Side-chain replacements in a minibinder against an actinomycete protease inhibitor

The target was a protease inhibitor protein from Actinomycetes, or possibly one domain of it. Its site consisted mainly of strands, with adjoining loops and a little helix. The binder was a helical protein of 84 residues. All structures and binding effects described here were computed, and none was measured.

Target sequence: MHTLAKAATSLLTAGSAAVILSAGTAHATLTTPTATTFLGAFHLTRTGFAGDAGATDLACFTVQGGEQAPTVLGAGAVTDPDAACRELAVADGDPALLLVHPAWTTSDLVAPVTVTVSGSWGPADVSWSHTFLNSSQLAKYTGDVFGF

Starting binder sequence: MSAKTLLEKLEILIEYLEDNPDDKQQDYFLKALISFIKSFIGAAKDADPGDDKDTDPSDKAGEYPELESLLEYLEDMLERLEKQ

The two are predicted to dock like this:
Amino acid sequence: MHTLAKAATSLLTAGSAAVILSAGTAHATLTTPTATTFLGAFHLTRTGFAGDAGATDLACFTVQGGEQAPTVLGAGAVTDPDAACRELAVADGDPALLLVHPAWTTSDLVAPVTVTVSGSWGPADVSWSHTFLNSSQLAKYTGDVFGF
Amino acid sequence: MSAKTLLEKLEILIEYLEDNPDDKQQDYFLKALISFIKSFIGAAKDADPGDDKDTDPSDKAGEYPELESLLEYLEDMLERLEKQ
Repeated sequence: MHTLAKAATSLLTAGSAAVILSAGTAHATLTTPTATTFLGAFHLTRTGFAGDAGATDLACFTVQGGEQAPTVLGAGAVTDPDAACRELAVADGDPALLLVHPAWTTSDLVAPVTVTVSGSWGPADVSWSHTFLNSSQLAKYTGDVFGF
Repeated sequence: MSAKTLLEKLEILIEYLEDNPDDKQQDYFLKALISFIKSFIGAAKDADPGDDKDTDPSDKAGEYPELESLLEYLEDMLERLEKQ
């Protein structure tokens, strides 16, 4: 489990040796280091009309260099993981609080889409499920979070 | 997403996993890392599907051999973690 150093070494064989070796420079330099804060990680599912289904995983974190404002970044099989994580961070990782596009109007078509979130955000365990009336309603509330 | 961006984010997530070996949340981050690598490999294949007609089909499987090897290693590690 704690042998992920082998994974970092494997990236060296991909022609990325400078990346692995540069990790030491973040600790040794007198310049302002990049600080990383880990926000959370989720398993996400979406089941749409006619049983169209998808699942992915998303990790969210911030990076900050010097006195710049922190930048929220994401990693996962989502079309725009950075946007998804930014939107989740605004909701403090609580998917029930997501309202990304409050001014959008939505379709009245009945074509239910069910989504789930499971994982953690900071110290909190998160488990949430919701059925939206249609994909238009899903997009208004959740933005990029279930864009996979 | 560029390979440079992928490698930068991979380094961040790998460092998290190394620094937090006993974190009960580690499986969620490991799953996200695996998903992230799969997404990059899939997107790269979609962006450049068969544009090299002279390429033997077996050679396309090796376009990102180091990432595919890393993915296999990480999936193996996740399986071991979930069994413990």

Each mutant was built from, and compared with, the working design, meaning the best binder up to that point.

The first mutant was Ser35Ala, in the binder's second helix, where the serine had hydrogen-bonded to target Thr56. Against the starting design, it was predicted to make a better binder, and it became the working design. The alanine only grazed target Thr56, Asp57 and Ala77. The hydrogen bond was evidently dispensable, perhaps because alanine favors a helix and has no hydroxyl to strip of water.

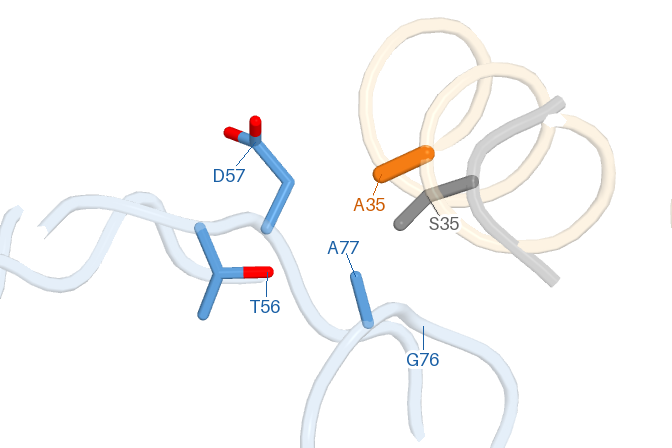
Ser35Ala beside target Thr56, Asp57 and Ala77, with the old side chain gray, the new one orange and target residues blue. Dashes in these pictures mark polar contacts in a single prediction; a bond that most other predictions lack is treated as absent in the text.

Phe36Asp changed the next residue, whose ring had rested on target Ala75 and Gly76. The predicted result was a large loss of binding, so Phe36 stayed. The mutant could not be placed reliably on the target. A short, charged side chain was probably a poor cover for a surface offering little more than a methyl group and backbone.

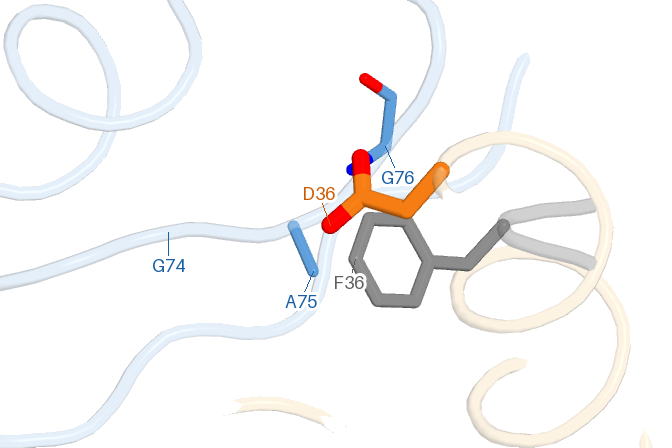
Phe36Asp with target Gly74, Ala75 and Gly76.

Phe29Ile, also in the second helix, replaced a ring that lay against target Phe38, Gly40, Ala41 and Ala59. According to the prediction, it made the binder better at holding the target, and it was carried forward. The isoleucine met target Phe38 and Phe61, and the binder shifted. In its first helix, Lys9 and Leu13 gained target Leu73 and Tyr16 gained target Thr36, while Lys9 left target Phe61 and Ile12 left both target rings. The smaller side chain may have let the helices settle more comfortably.

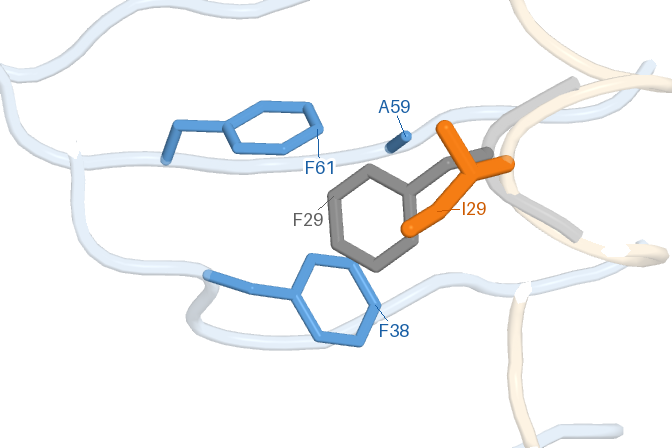
Phe29Ile with target Phe38, Ala59 and Phe61, the old binder laid onto the new pose.

The next mutant was Phe36Met + Ser69Glu. Binder Phe36 now touched target Pro81 as well as Ala75 and Gly76, while Ser69, in the fourth helix, had no steady contact. The mutant was modelled as neither stronger nor weaker, and was not kept. In a shifted pose, methionine covered target Ala75 and Gly76 but not Pro81, and the glutamate made no lasting contact. Another nonpolar side chain thus seemed acceptable at position 36, though neither replacement was tested alone.

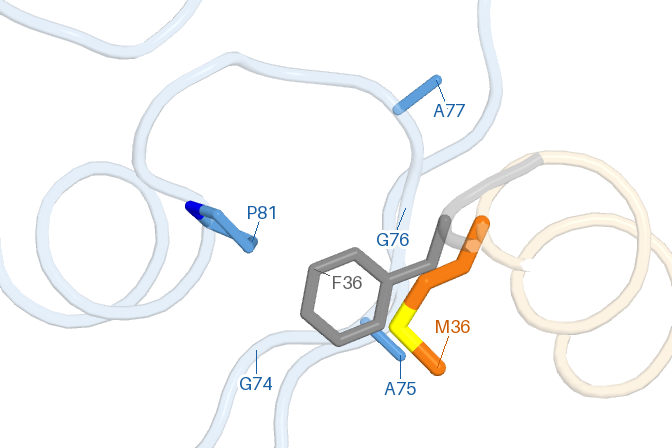
Phe36Met with target Ala75, Gly76 and Pro81.

Ala35Trp returned to the alanine that brushed target Thr56, Asp57 and Ala77. It was predicted to leave a far poorer binder, and Ala35 was retained. No dependable pose emerged. There had apparently been room for serine or alanine, but not for a bulky indole.

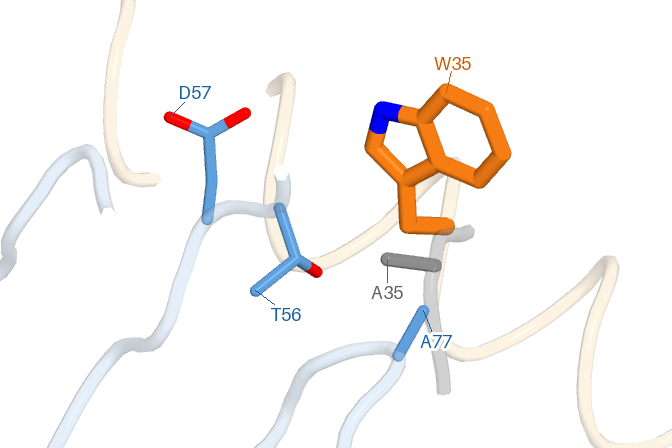
Ala35Trp with target Thr56, Asp57 and Ala77.

Tyr73Arg altered a fourth-helix residue with no steady hold on the target. The computed result was essentially no change in binding, so the tyrosine stayed. Although the pose moved, the arginine found no partner either, as suited a position outside the interface.

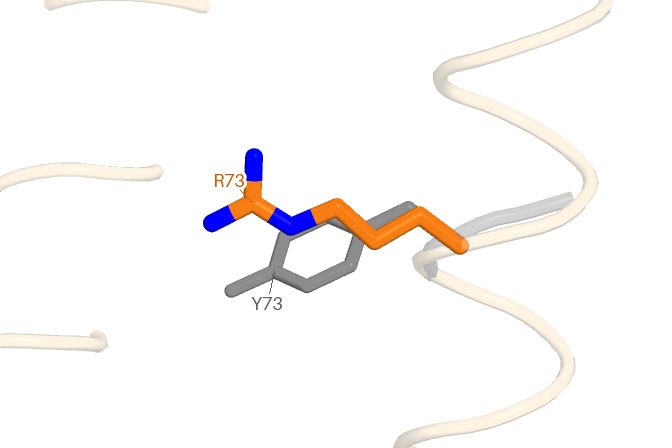
Tyr73Arg, the old binder laid onto the new pose, with no target residue close enough to be drawn.

Glu15Asp shortened an acidic side chain in the first helix that made no consistent target contact. By the prediction, the binder was no better or worse at holding the target, and the replacement was dropped. The pose shifted, but the aspartate kept the same charge and likewise remained unengaged.

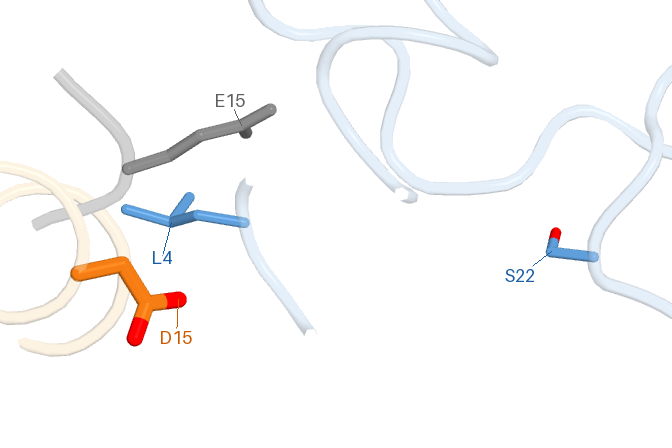
Glu15Asp with target Leu4 and Ser22.

Phe36Arg again replaced the ring lying over target Ala75, Gly76 and Pro81. This mutant was predicted to be much the weaker binder and was set aside. The arginine still reached the same residues. As the pose shifted, binder Ile12 gained target Val63, and binder Ala32 gained target Ala75 and a backbone hydrogen bond with Gly76, while binder Lys9 lost its hydrogen bond to the target Gly74 backbone. These contacts did not explain so large a drop. Taken with the aspartate and methionine results, the drop suggested that this patch disfavored charge of either sign.

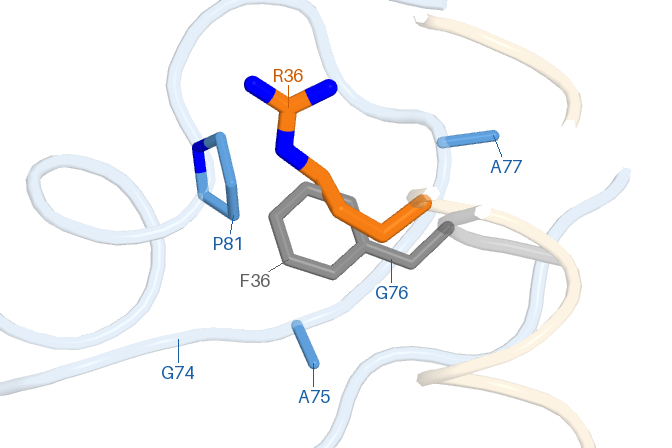
Phe36Arg with target Ala75, Gly76 and Pro81.

Tyr16Asp + Ser39Phe changed both contacting helices. Binder Tyr16 had lain across target Thr36, Phe38 and Phe61, and binder Ser39 against target Ala77. Against the working design, the pair was predicted to give a far poorer binder, and neither was kept. The bound position became uncertain. Aspartate may have put a charge beside aromatic rings, or phenylalanine may have crowded the target loop, but the two effects could not be separated.

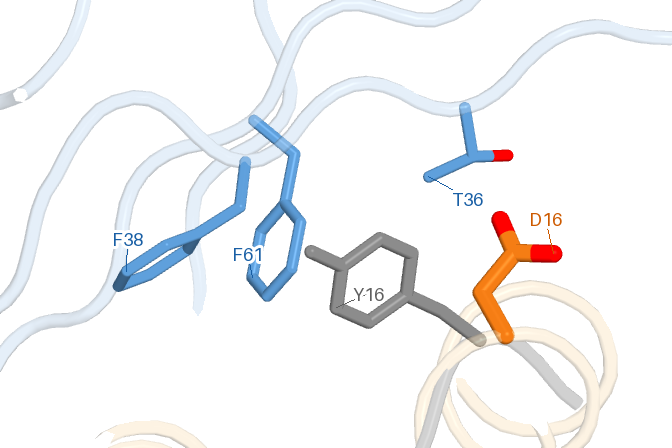
Tyr16Asp with target Thr36, Phe38 and Phe61, the mutant laid onto the earlier design's pose.

Tyr28Leu replaced a second-helix ring that touched target Ala41 and Gly119. The expected result was an improvement in binding, and Leu28 joined the working design. The pose shifted, and the leucine kept only the contact with target Ala41. Since the contacts showed no gain, the reason was unclear, but leucine may have covered that small nonpolar residue with less bulk and a greater preference for helix.

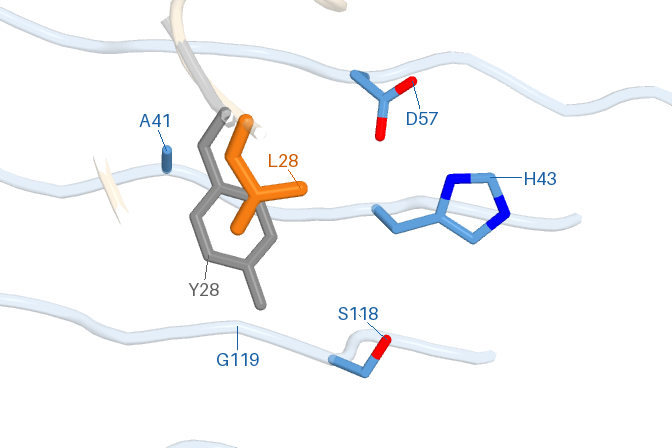
Tyr28Leu with target Ala41, His43 and Gly119.

Lys9Met changed a first-helix lysine that leaned on target Leu73, hydrogen-bonded to the target Gly74 backbone and formed a salt bridge with target Asp82. According to the prediction, it made the binder far worse at holding the target, so Lys9 remained. No trustworthy placement was found. Methionine can mimic the nonpolar stem of lysine but not its charged tip, which was therefore probably the important part.

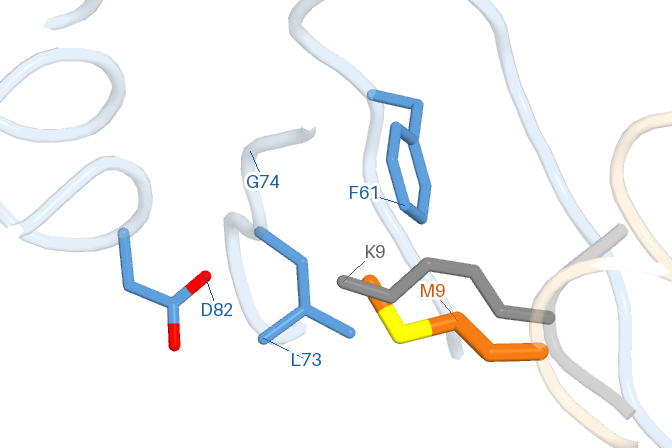
Lys9Met with target Leu73, Gly74 and Asp82.

Glu11Asp, in the same helix, involved a residue without a stable target contact. The mutant was computed to be neither stronger nor weaker and was not adopted. The pose moved, but the shorter acid also found no partner, so its length seemed to matter little.

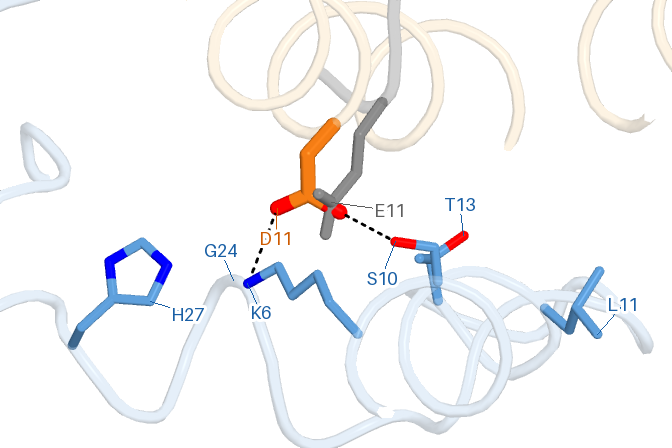
Glu11Asp with target Lys6, Ser10 and Leu11.

Gln25Val lay in the loop before the second helix, where the glutamine touched target Phe38 and hydrogen-bonded to target Ser120. It was predicted to leave binding about unchanged, and Gln25 stayed. Valine kept the Phe38 contact but lost the hydrogen bond. Elsewhere, binder Lys24 gained a salt bridge with target Asp125, and binder Ile29 lost touch with target Phe61. The gains and losses may have cancelled.

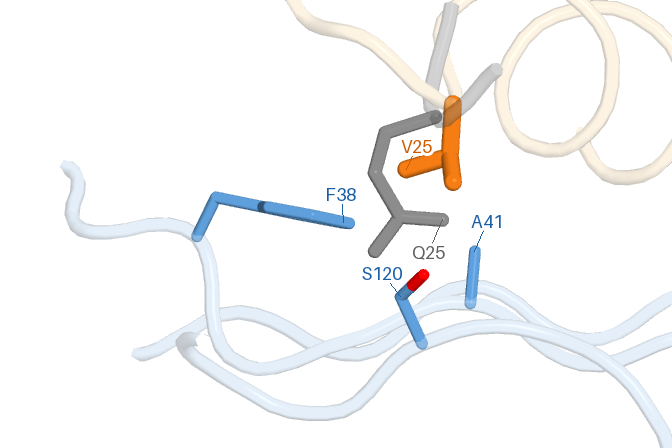
Gln25Val with target Phe38, Ala41 and Ser120.

Glu72Leu exchanged an acid for a nonpolar side chain at a fourth-helix position with no regular target contact. The modelled result was no real change in binding, and the working design stood. Despite a shift in pose, the leucine found nothing on the target to settle against.

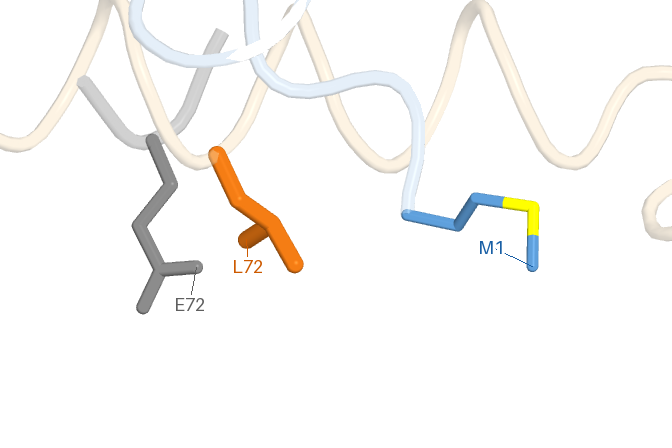
Glu72Leu with target Met1.

Leu28Val trimmed the binder side chain resting on target Ala41. By the prediction, it made the binder worse at holding the target, so Leu28 was kept. Valine still touched Ala41, and the contacts alone did not account for the decline. Being shorter and branched next to the backbone, it probably covered the surface less fully and suited the helix less well. Leucine had now outdone both a larger and a smaller residue.

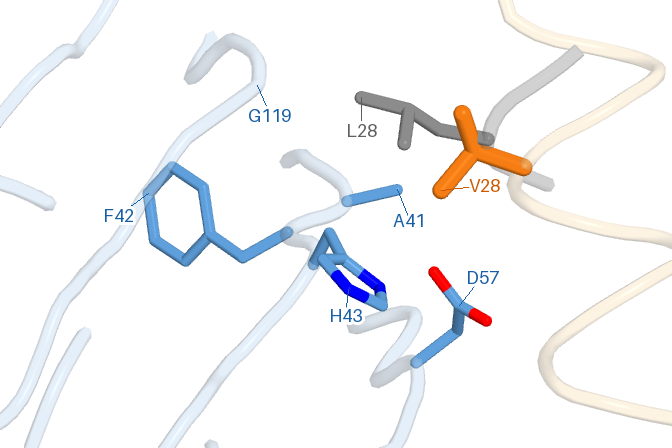
Leu28Val with target Ala41, His43 and Gly119.

Gln25Asp + Leu33Val combined a loop replacement with one in the second helix. Binder Gln25 had contacted target Phe38 and hydrogen-bonded to target Ser120, while binder Leu33 only skimmed target Ala75. This mutant was predicted to be the stronger binder, and both replacements were kept. Each new residue preserved its predecessor's contacts. In the shifted pose, binder Ile12 gained target Val63 and binder Lys24 hydrogen-bonded to target Ser120, while binder Lys9 lost its bond to the target Gly74 backbone. A better overall seating may have been responsible, but neither replacement could be credited alone.

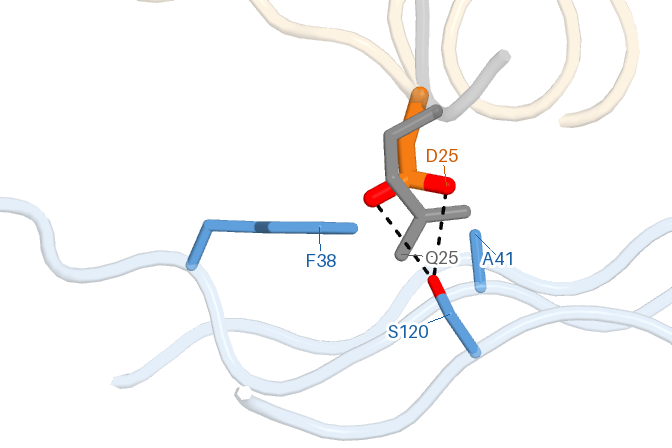
Gln25Asp with target Phe38, Ala41 and Ser120.

That mutant was the best design overall. It carried Gln25Asp + Tyr28Leu + Phe29Ile + Leu33Val + Ser35Ala, had a confidently modelled interface, and was predicted to bind far better than the starting design.

Final binder sequence: MSAKTLLEKLEILIEYLEDNPDDKDQDLILKAVIAFIKSFIGAAKDADPGDDKDTDPSDKAGEYPELESLLEYLEDMLERLEKQ

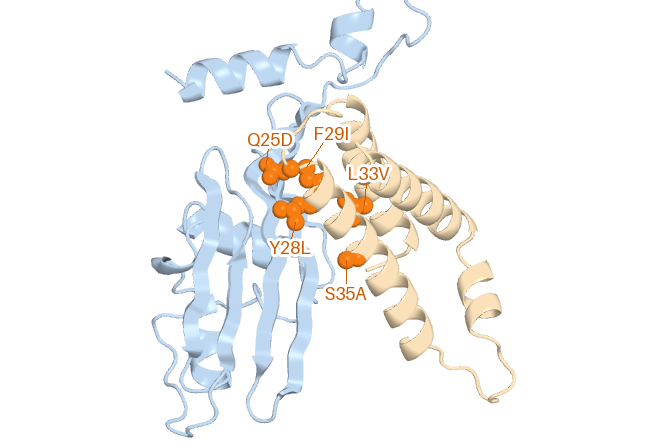
The final complex, with the target pale blue, the binder pale orange and side chains that differ from the start shown as orange spheres.

The predictions favored a mostly nonpolar interface with polar anchors at its edges. Binder Ile12, Leu13, Tyr16 and Ile29 together covered target Thr36, Phe38, Phe61, Val63 and Leu73, while binder Lys31 and Ala32 lay along the strand at target Asp57; of these, only position 29 was tested alone, and it preferred isoleucine to phenylalanine. Position 28 did best with leucine over target Ala41, position 35 with a small alanine, and position 36 with phenylalanine, or apparently methionine, over target Ala75 and Gly76. Lysine was favored at position 9, opposite target Asp82. Binder Lys24 and Asp25 hydrogen-bonded to target Ser120, although position 25 also tolerated valine.

The predictions argued against charge at position 36, great bulk at 35, valine at 28, loss of the charge at 9, and the pairing of Tyr16Asp + Ser39Phe. The replacements tried at binder positions 11, 15, 69, 72 and 73, all lacking steady target contacts, brought no evident gain in predicted binding.